Student: The target is a bacterial glutamyl-tRNA amidotransferase, possibly just one domain: MTDCALKLRIQEDMKSTMRAKETVRLGTIRMLLAELKQKEVDERVTLTDIDVINILNKMIKQRRESATQFRNGNRIELAEKEEQEIAQLTHYLPQQLSDAELDKMIQEAIQTTAAKTIKEMGAIMAIIKPKTQGRADMTKVSEKIKDKLK

The starting design is a 66-residue minibinder: DDEEIEEFVEARLRDWRRLFGDRAPFRALAERLREAARRSRSFEEFVDFLVELEELVLDLAARDRQ

Structure prediction before any mutation:
């Protein structure tokens, strides 16, 4: 077992969920573990916490898209099922950075790069992305940077 | 406990059959699951065995797709 604390926590939750007989949550956890195992096998890697967070965010994004489509089609029960799975997956994400924390981080990156225009977006993101460590929506970060560089 | 264990056995067999069909991986896993159920003296002991089997199931399913 490598030092992926998040994977271990998900595995422990499978056991506790079985003991509590929470069948819906167990199904979501089993699906998550299957995604993790598939990536490990396909790429012949040992996952890190960041790898697991990236998988979680991808799974959540897919479910948000489905829930939106179901609501647009007035399929509310299906949308709610997707949203329940989103909530269960979100449980494993780290605490998200606040707008104030992101604004401070962006201001510091702009200052460090001496950025004046959107041309420097790549340099700003290279500083910010490692610091967020999966605690921020990078689309939101990009929009905030654009706003500050007008 | 026996009733709860049997409920889980039936649910797990349905799920594993969807993964593997009636192929050899499913049959071997089903035999191991039924043996774990027979040997377990409590639901908690059964869950300990089941966790190990589920990890094997996940590995076999991922490798089977290649």

How does it sit?

Tutor: Every structure and outcome here is computed, not measured. The binder's third helix lies along a mostly helical site. Its V47 and L50 touch target M18, and its L58 meets target L33, A34 and K37, while binder acids pair with target K15, R19, R30 and K37. From the first helix, E4, F8 and D15 reach target K21, M18 and R30.

Student: Do the binder substitutions F8Y, L50K and L58D impair binding?

Tutor: Yes, predicted binding is severely impaired, with no reliable pose. L50 and L58 covered target M18 and L33, where burying charges would probably be costly.

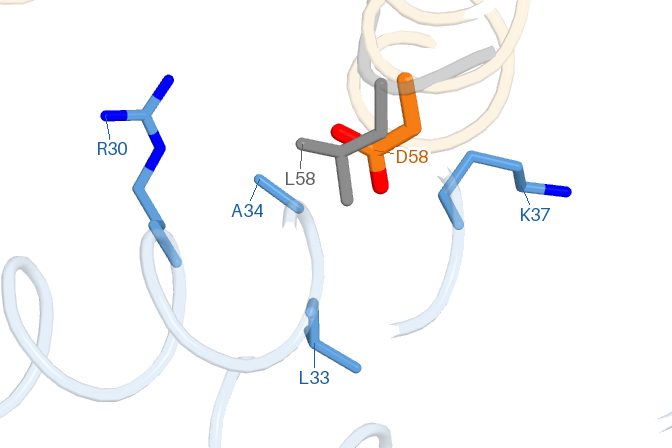
L58D overlaid on the earlier pose near target L33, A34 and K37, with the old side chain gray, the new orange and target residues blue. Only one of the repeated predictions is pictured each time, with dashes for its possible hydrogen bonds; the text follows the consensus of the predictions, so the two can differ.

Student: Suppose someone swaps in D15E, L58F and D59Y. Is that an upgrade?

Tutor: Yes, a predicted upgrade, and this becomes the working design. F58 keeps leucine's contacts and adds target M14 and R30. Y59 trades a salt bridge with target K37 for packing on V41, while E15 only grazes R30. Broader nonpolar contact plausibly outweighs the lost bridges.

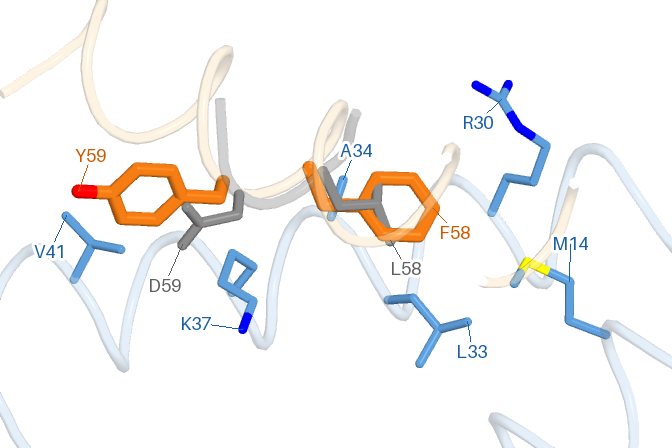
L58F and D59Y with target M14, R30, L33, A34, K37 and V41.

Student: With E3P, F20L and E44D, does binding get stronger?

Tutor: No, it is predicted to weaken. D44 adds a salt bridge and a backbone hydrogen bond to target R19, and binder R12 stops packing on target R30. Positions 3 and 20 make no lasting target contact, so the cost may lie in the binder's fold.

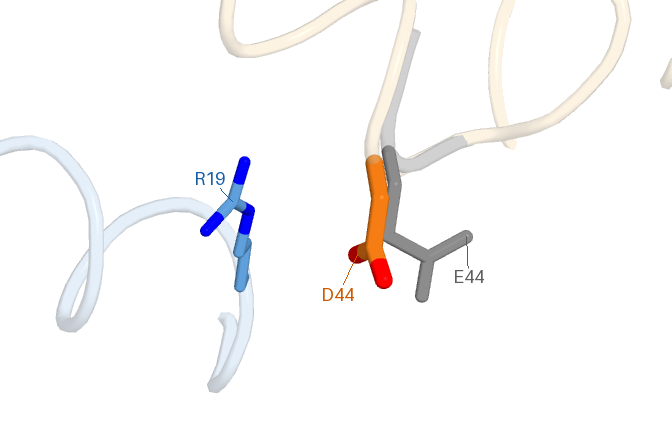
E44D beside target R19.

Student: Do E55V, A62S and R65S disrupt association?

Tutor: Yes, modelled association is badly disrupted, and the placement becomes uncertain. Valine cannot repeat E55's hydrogen bond to target Q11, and the serines replace residues that touched target Q38.

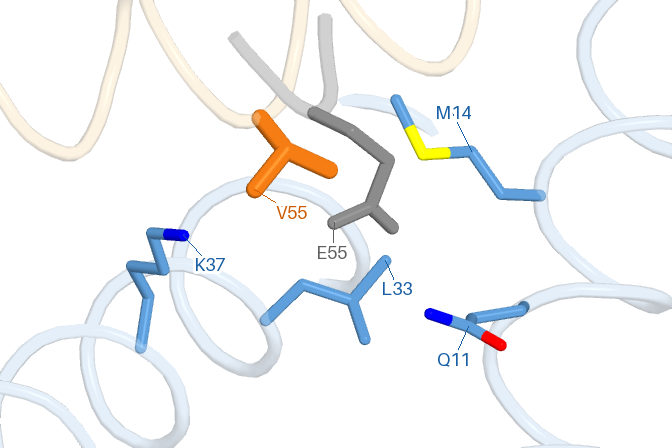
E55V with target Q11, M14, L33 and K37.

Student: Do E4K, F43Y and V51T impair binding?

Tutor: Yes, heavily in the prediction, leaving no dependable pose. E4 paired with target K21, which lysine would likely repel. The others add hydroxyls where F43 touched target R19 and K21, and V51 touched K15 and M18.

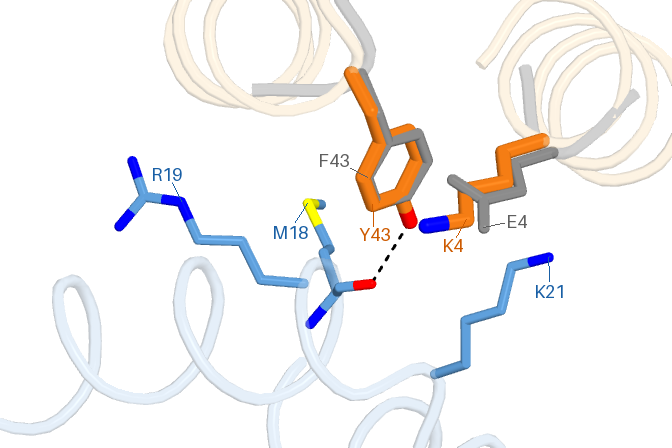
F43Y and E4K near target M18, R19 and K21.

Student: Would F8L, V47I and F58H be an upgrade?

Tutor: No, a steep predicted downgrade, without a convincing pose. Positions 8 and 47, both against target M18, stay nonpolar. Histidine is smaller and more polar than F58 and may suit the patch around target L33 poorly.

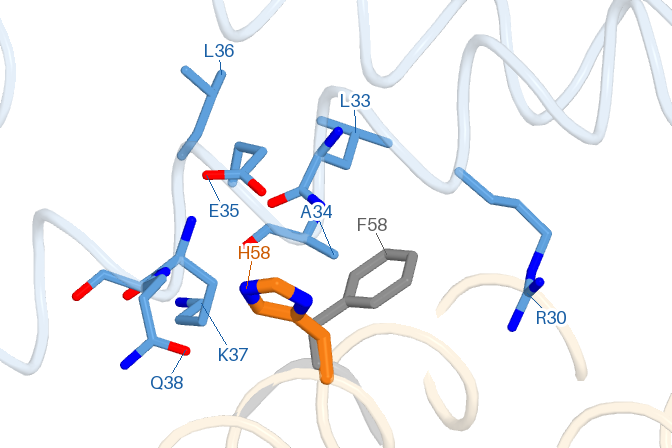
F58H overlaid on the earlier pose near target L33, A34 and K37.

Student: Does binding strengthen with E4H, E44I and E54Q?

Tutor: No, it is expected to weaken sharply, and no clear pose emerges. These remove acids facing target K21, R19 and R30, probably a poor match for so positive a surface.

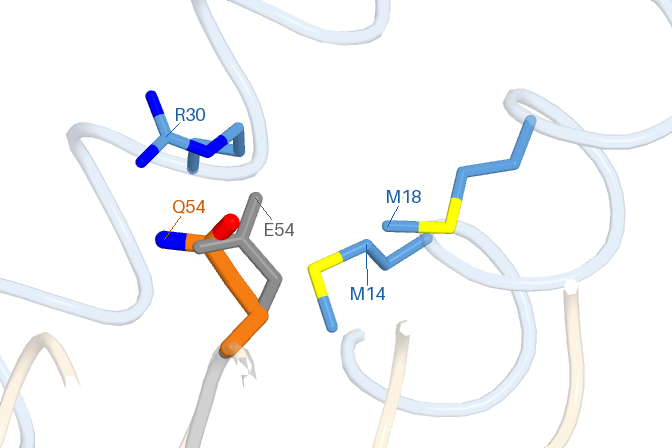
E54Q overlaid on the earlier pose near target M14, M18 and R30.

Student: Do F8M, L29M and E44D disrupt association?

Tutor: No, predicted association is promoted, and the working design takes all three. D44 adds a salt bridge to its packing on target R19. M8 keeps target M18 but leaves K21, and position 29 stays off the interface. E44D also appears in a losing step, so its companions seem to matter.

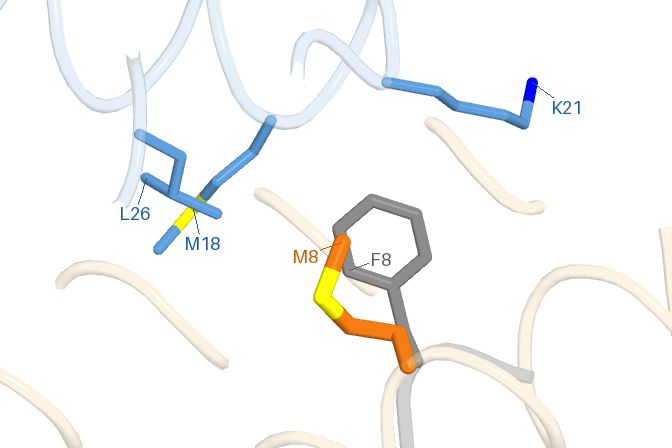
F8M with target M18, K21 and L26.

Student: Do L50I, E55R and F58V impair binding?

Tutor: Yes, predicted binding falls steeply, with no settled pose. E55 engaged target Q11 and K37, so arginine would confront a like charge. Valine probably cannot span F58's patch, and isoleucine reshapes the contact with target M18.

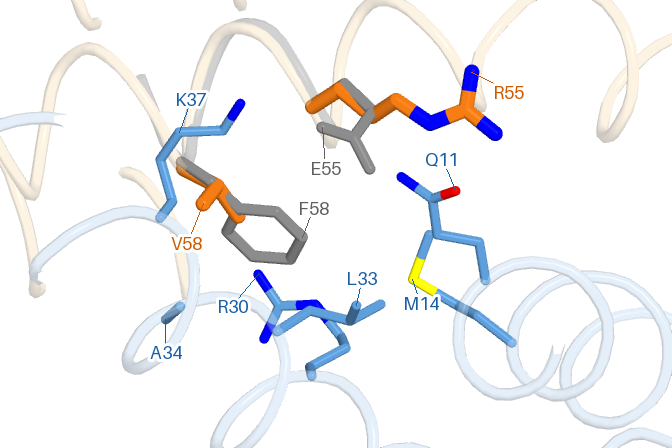
F58V and E55R overlaid on the earlier pose near target Q11, L33 and K37.

Student: Suppose we take D44Y, E54D and Y59Q. An upgrade?

Tutor: No, a large computed downgrade, with the pose in doubt. Tyrosine forfeits the salt bridge to target R19, aspartate shortens the acid facing R30, and glutamine removes the ring on V41. Any could contribute.

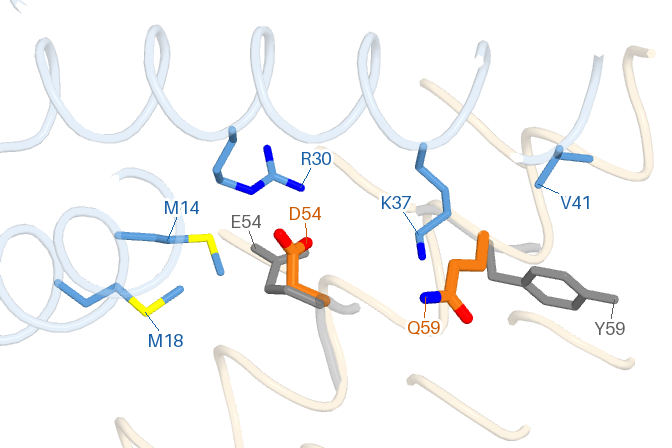
E54D and Y59Q overlaid on the earlier pose near target R30 and V41.

Student: With E15D, L50I and F58Y, is binding stronger?

Tutor: No, it is predicted to be much weaker. The pose shifts. D15 bridges to target R30 and I50 still touches M18, but Y58 hydrogen-bonds to R30 and leaves M14, L33, A34 and K37. Binder E4 and F43 lose target K21. New polar bonds apparently fail to compensate.

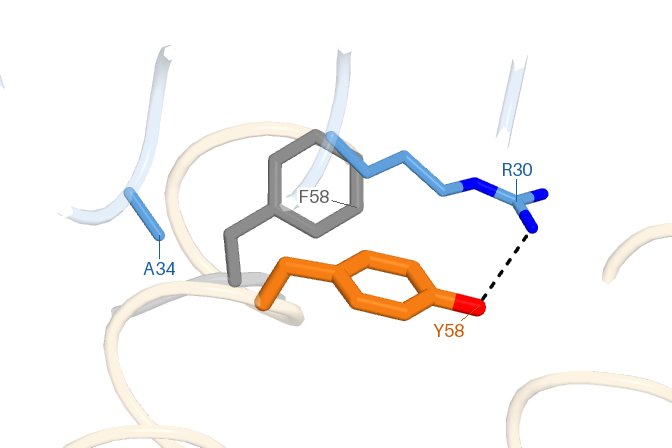
F58Y near target R30 and A34, with the old binder overlaid on the new pose.

Student: Do E55K, F58Y and A62V disrupt association?

Tutor: Yes, severely in the model, which finds no trustworthy pose. Lysine reverses the charge paired with target K37, tyrosine brings a hydroxyl to a largely nonpolar patch, and valine may crowd A62's place against target Q38 and V41.

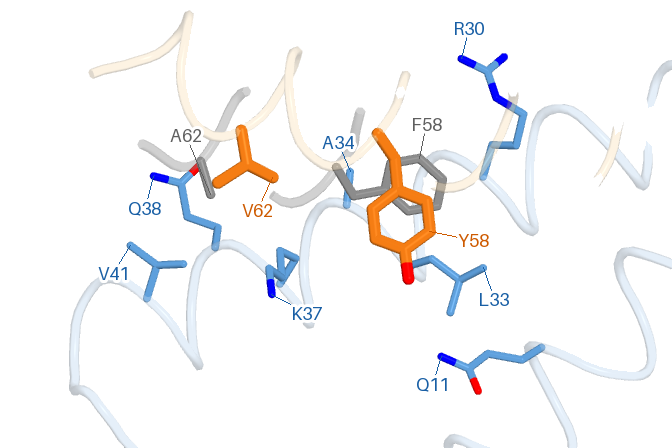
F58Y and A62V near target L33, K37, Q38 and V41.

Student: Do V47I, V51S and L53I impair binding?

Tutor: No, they improve predicted binding and join the working design. I47 keeps target K15, M18 and R19, perhaps filling that space better. S51 keeps K15 and exchanges M14 for M18, while position 53 stays off the interface. Binder E15 gains a bridge to target R30, E55 reaches L33 and Y59 reaches Q38, though M8 leaves M18 and F58 now touches only R30. No substitution can be credited alone.

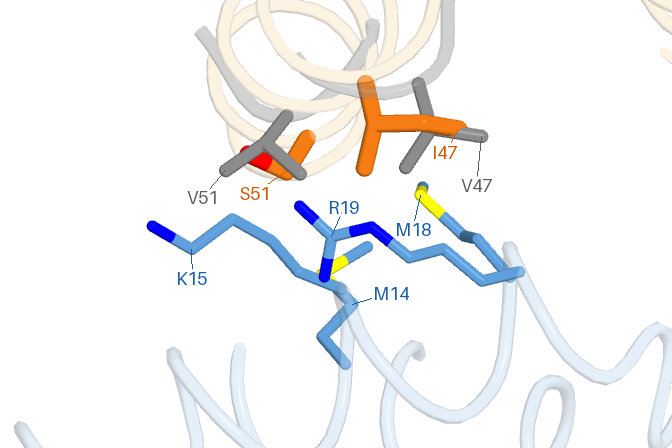
V47I and V51S with target M14, K15, M18 and R19.

Student: Would L19A, E45D and E54D be an upgrade?

Tutor: No, a predicted downgrade. Binder positions 19 and 45 make no lasting target contact, and D54 keeps target R30 and M18 while adding M14. However, binder E4 loses its bridge to target K21 and I47 loses M18, which may explain the decline.

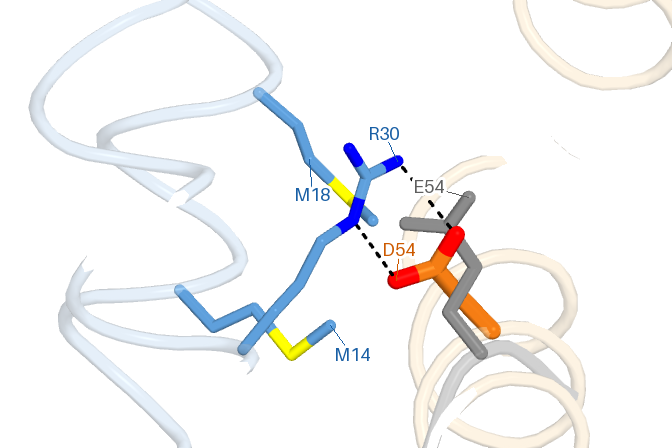
E54D with target M14, M18 and R30.

Student: Does binding strengthen with R12L, E55M and F58Q?

Tutor: No, expected binding is far weaker, and the pose is unresolved. Removing binder R12 should relieve repulsion with target R30, but losing E55's hydrogen bond to Q11 and F58's ring against R30 may cost more.

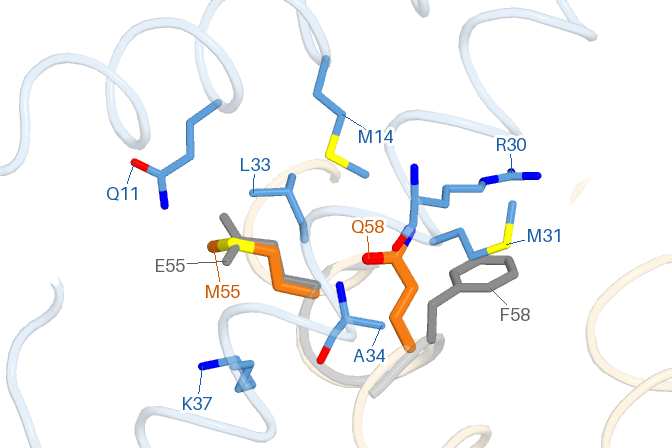
F58Q and E55M overlaid on the earlier pose near target Q11, R30 and L33.

Student: Do D44S, I47N and F58L disrupt association?

Tutor: Yes, predicted association suffers greatly, with no firm placement. Serine drops the bridge to target R19, asparagine puts a polar group against M18, and leucine removes the ring on R30. The starting design has L58, so leucine alone seems unlikely to explain this.

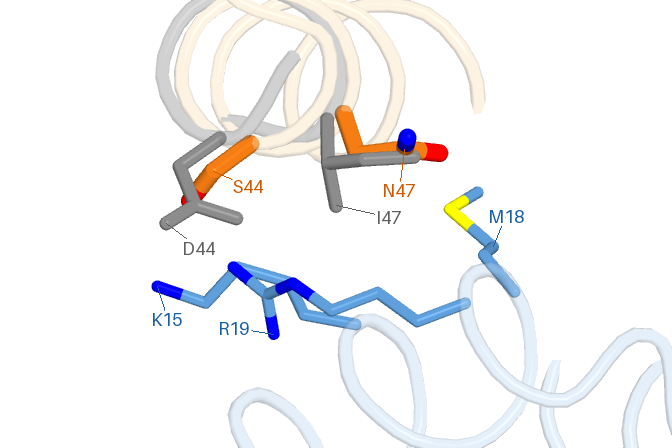
I47N and D44S overlaid on the earlier pose near target K15, M18 and R19.

Student: Do E15Y, I47A and L50N impair binding?

Tutor: Yes, drastically in the prediction, and no credible pose remains. I47 and L50 both covered target M18, which smaller or polar replacements would probably leave exposed. Tyrosine also gives up the bridge to target R30.

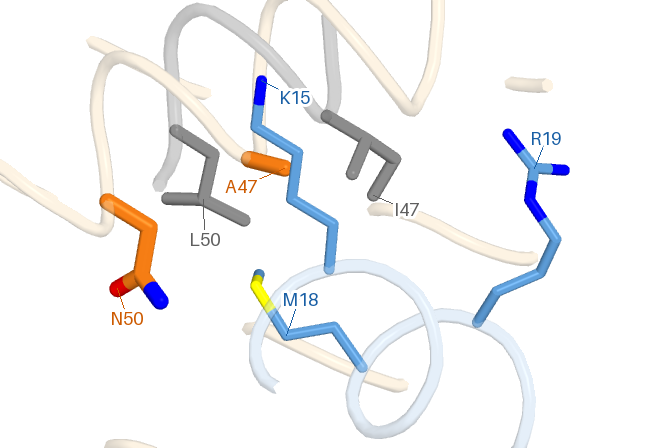
I47A and L50N near target K15, M18 and R19.

Student: Suppose someone swaps in P25V, S51A and F58H. An upgrade?

Tutor: No, a major predicted downgrade. A51 keeps target K15 but loses M18, H58 moves from R30 to L33, A34 and K37, and position 25 stays off the interface. These contacts do not explain so large a drop.

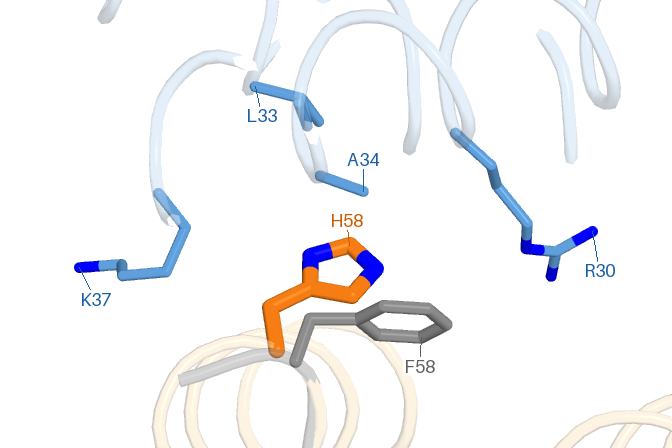
F58H near target R30, L33, A34 and K37, with the old binder overlaid on the new pose.

Student: With E15M, I47S and E55Q, does binding get stronger?

Tutor: No, it is predicted to weaken greatly, with no reliable pose. The acids facing target R30 and Q11 become neutral, and serine likely covers target M18 less well than isoleucine.

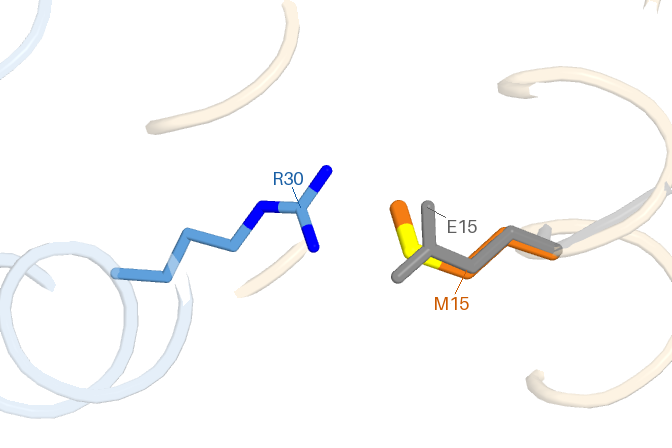
E15M overlaid on the earlier pose near target R30.

Student: Which design is best overall?

Tutor: The one carrying F8M, D15E, L29M, E44D, V47I, V51S, L53I, L58F and D59Y. Its modelled interface is confident, and its predicted binding is far better than the start's.

Its sequence is: DDEEIEEMVEARLREWRRLFGDRAPFRAMAERLREAARRSRSFDEFIDFLSEIEELVFYLAARDRQ

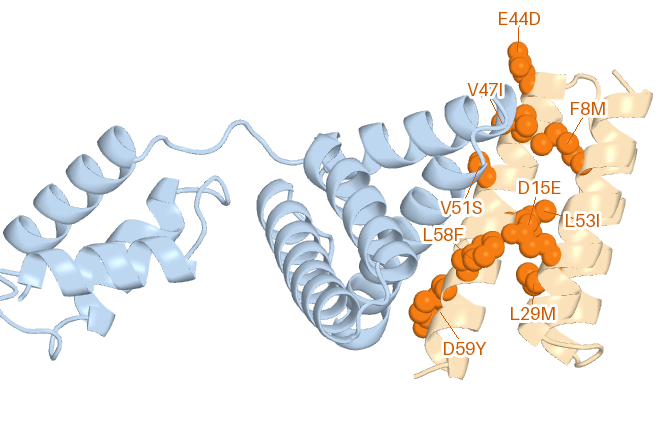
The final complex, with the target pale blue, the binder pale orange and side chains that differ from the start as orange spheres.

Student: What does this target want from a binder?

Tutor: The predictions favor nonpolar packing bordered by acids, though substitutions came in groups, so each preference is an inference. Binder I47 and L50 cover target M18, with a small serine accepted at 51. Phenylalanine suits 58, against target R30, and tyrosine suits 59, against K37, Q38 and V41. Binder acids at 4, 44 and 48 pair with target K21, R19 and K15, those at 15 and 54 pair with R30, and E55 hydrogen-bonds to Q11.

The predictions argue against neutralizing or reversing those acids, putting small or polar residues at 47 and 50, and replacing F58, even with another ring.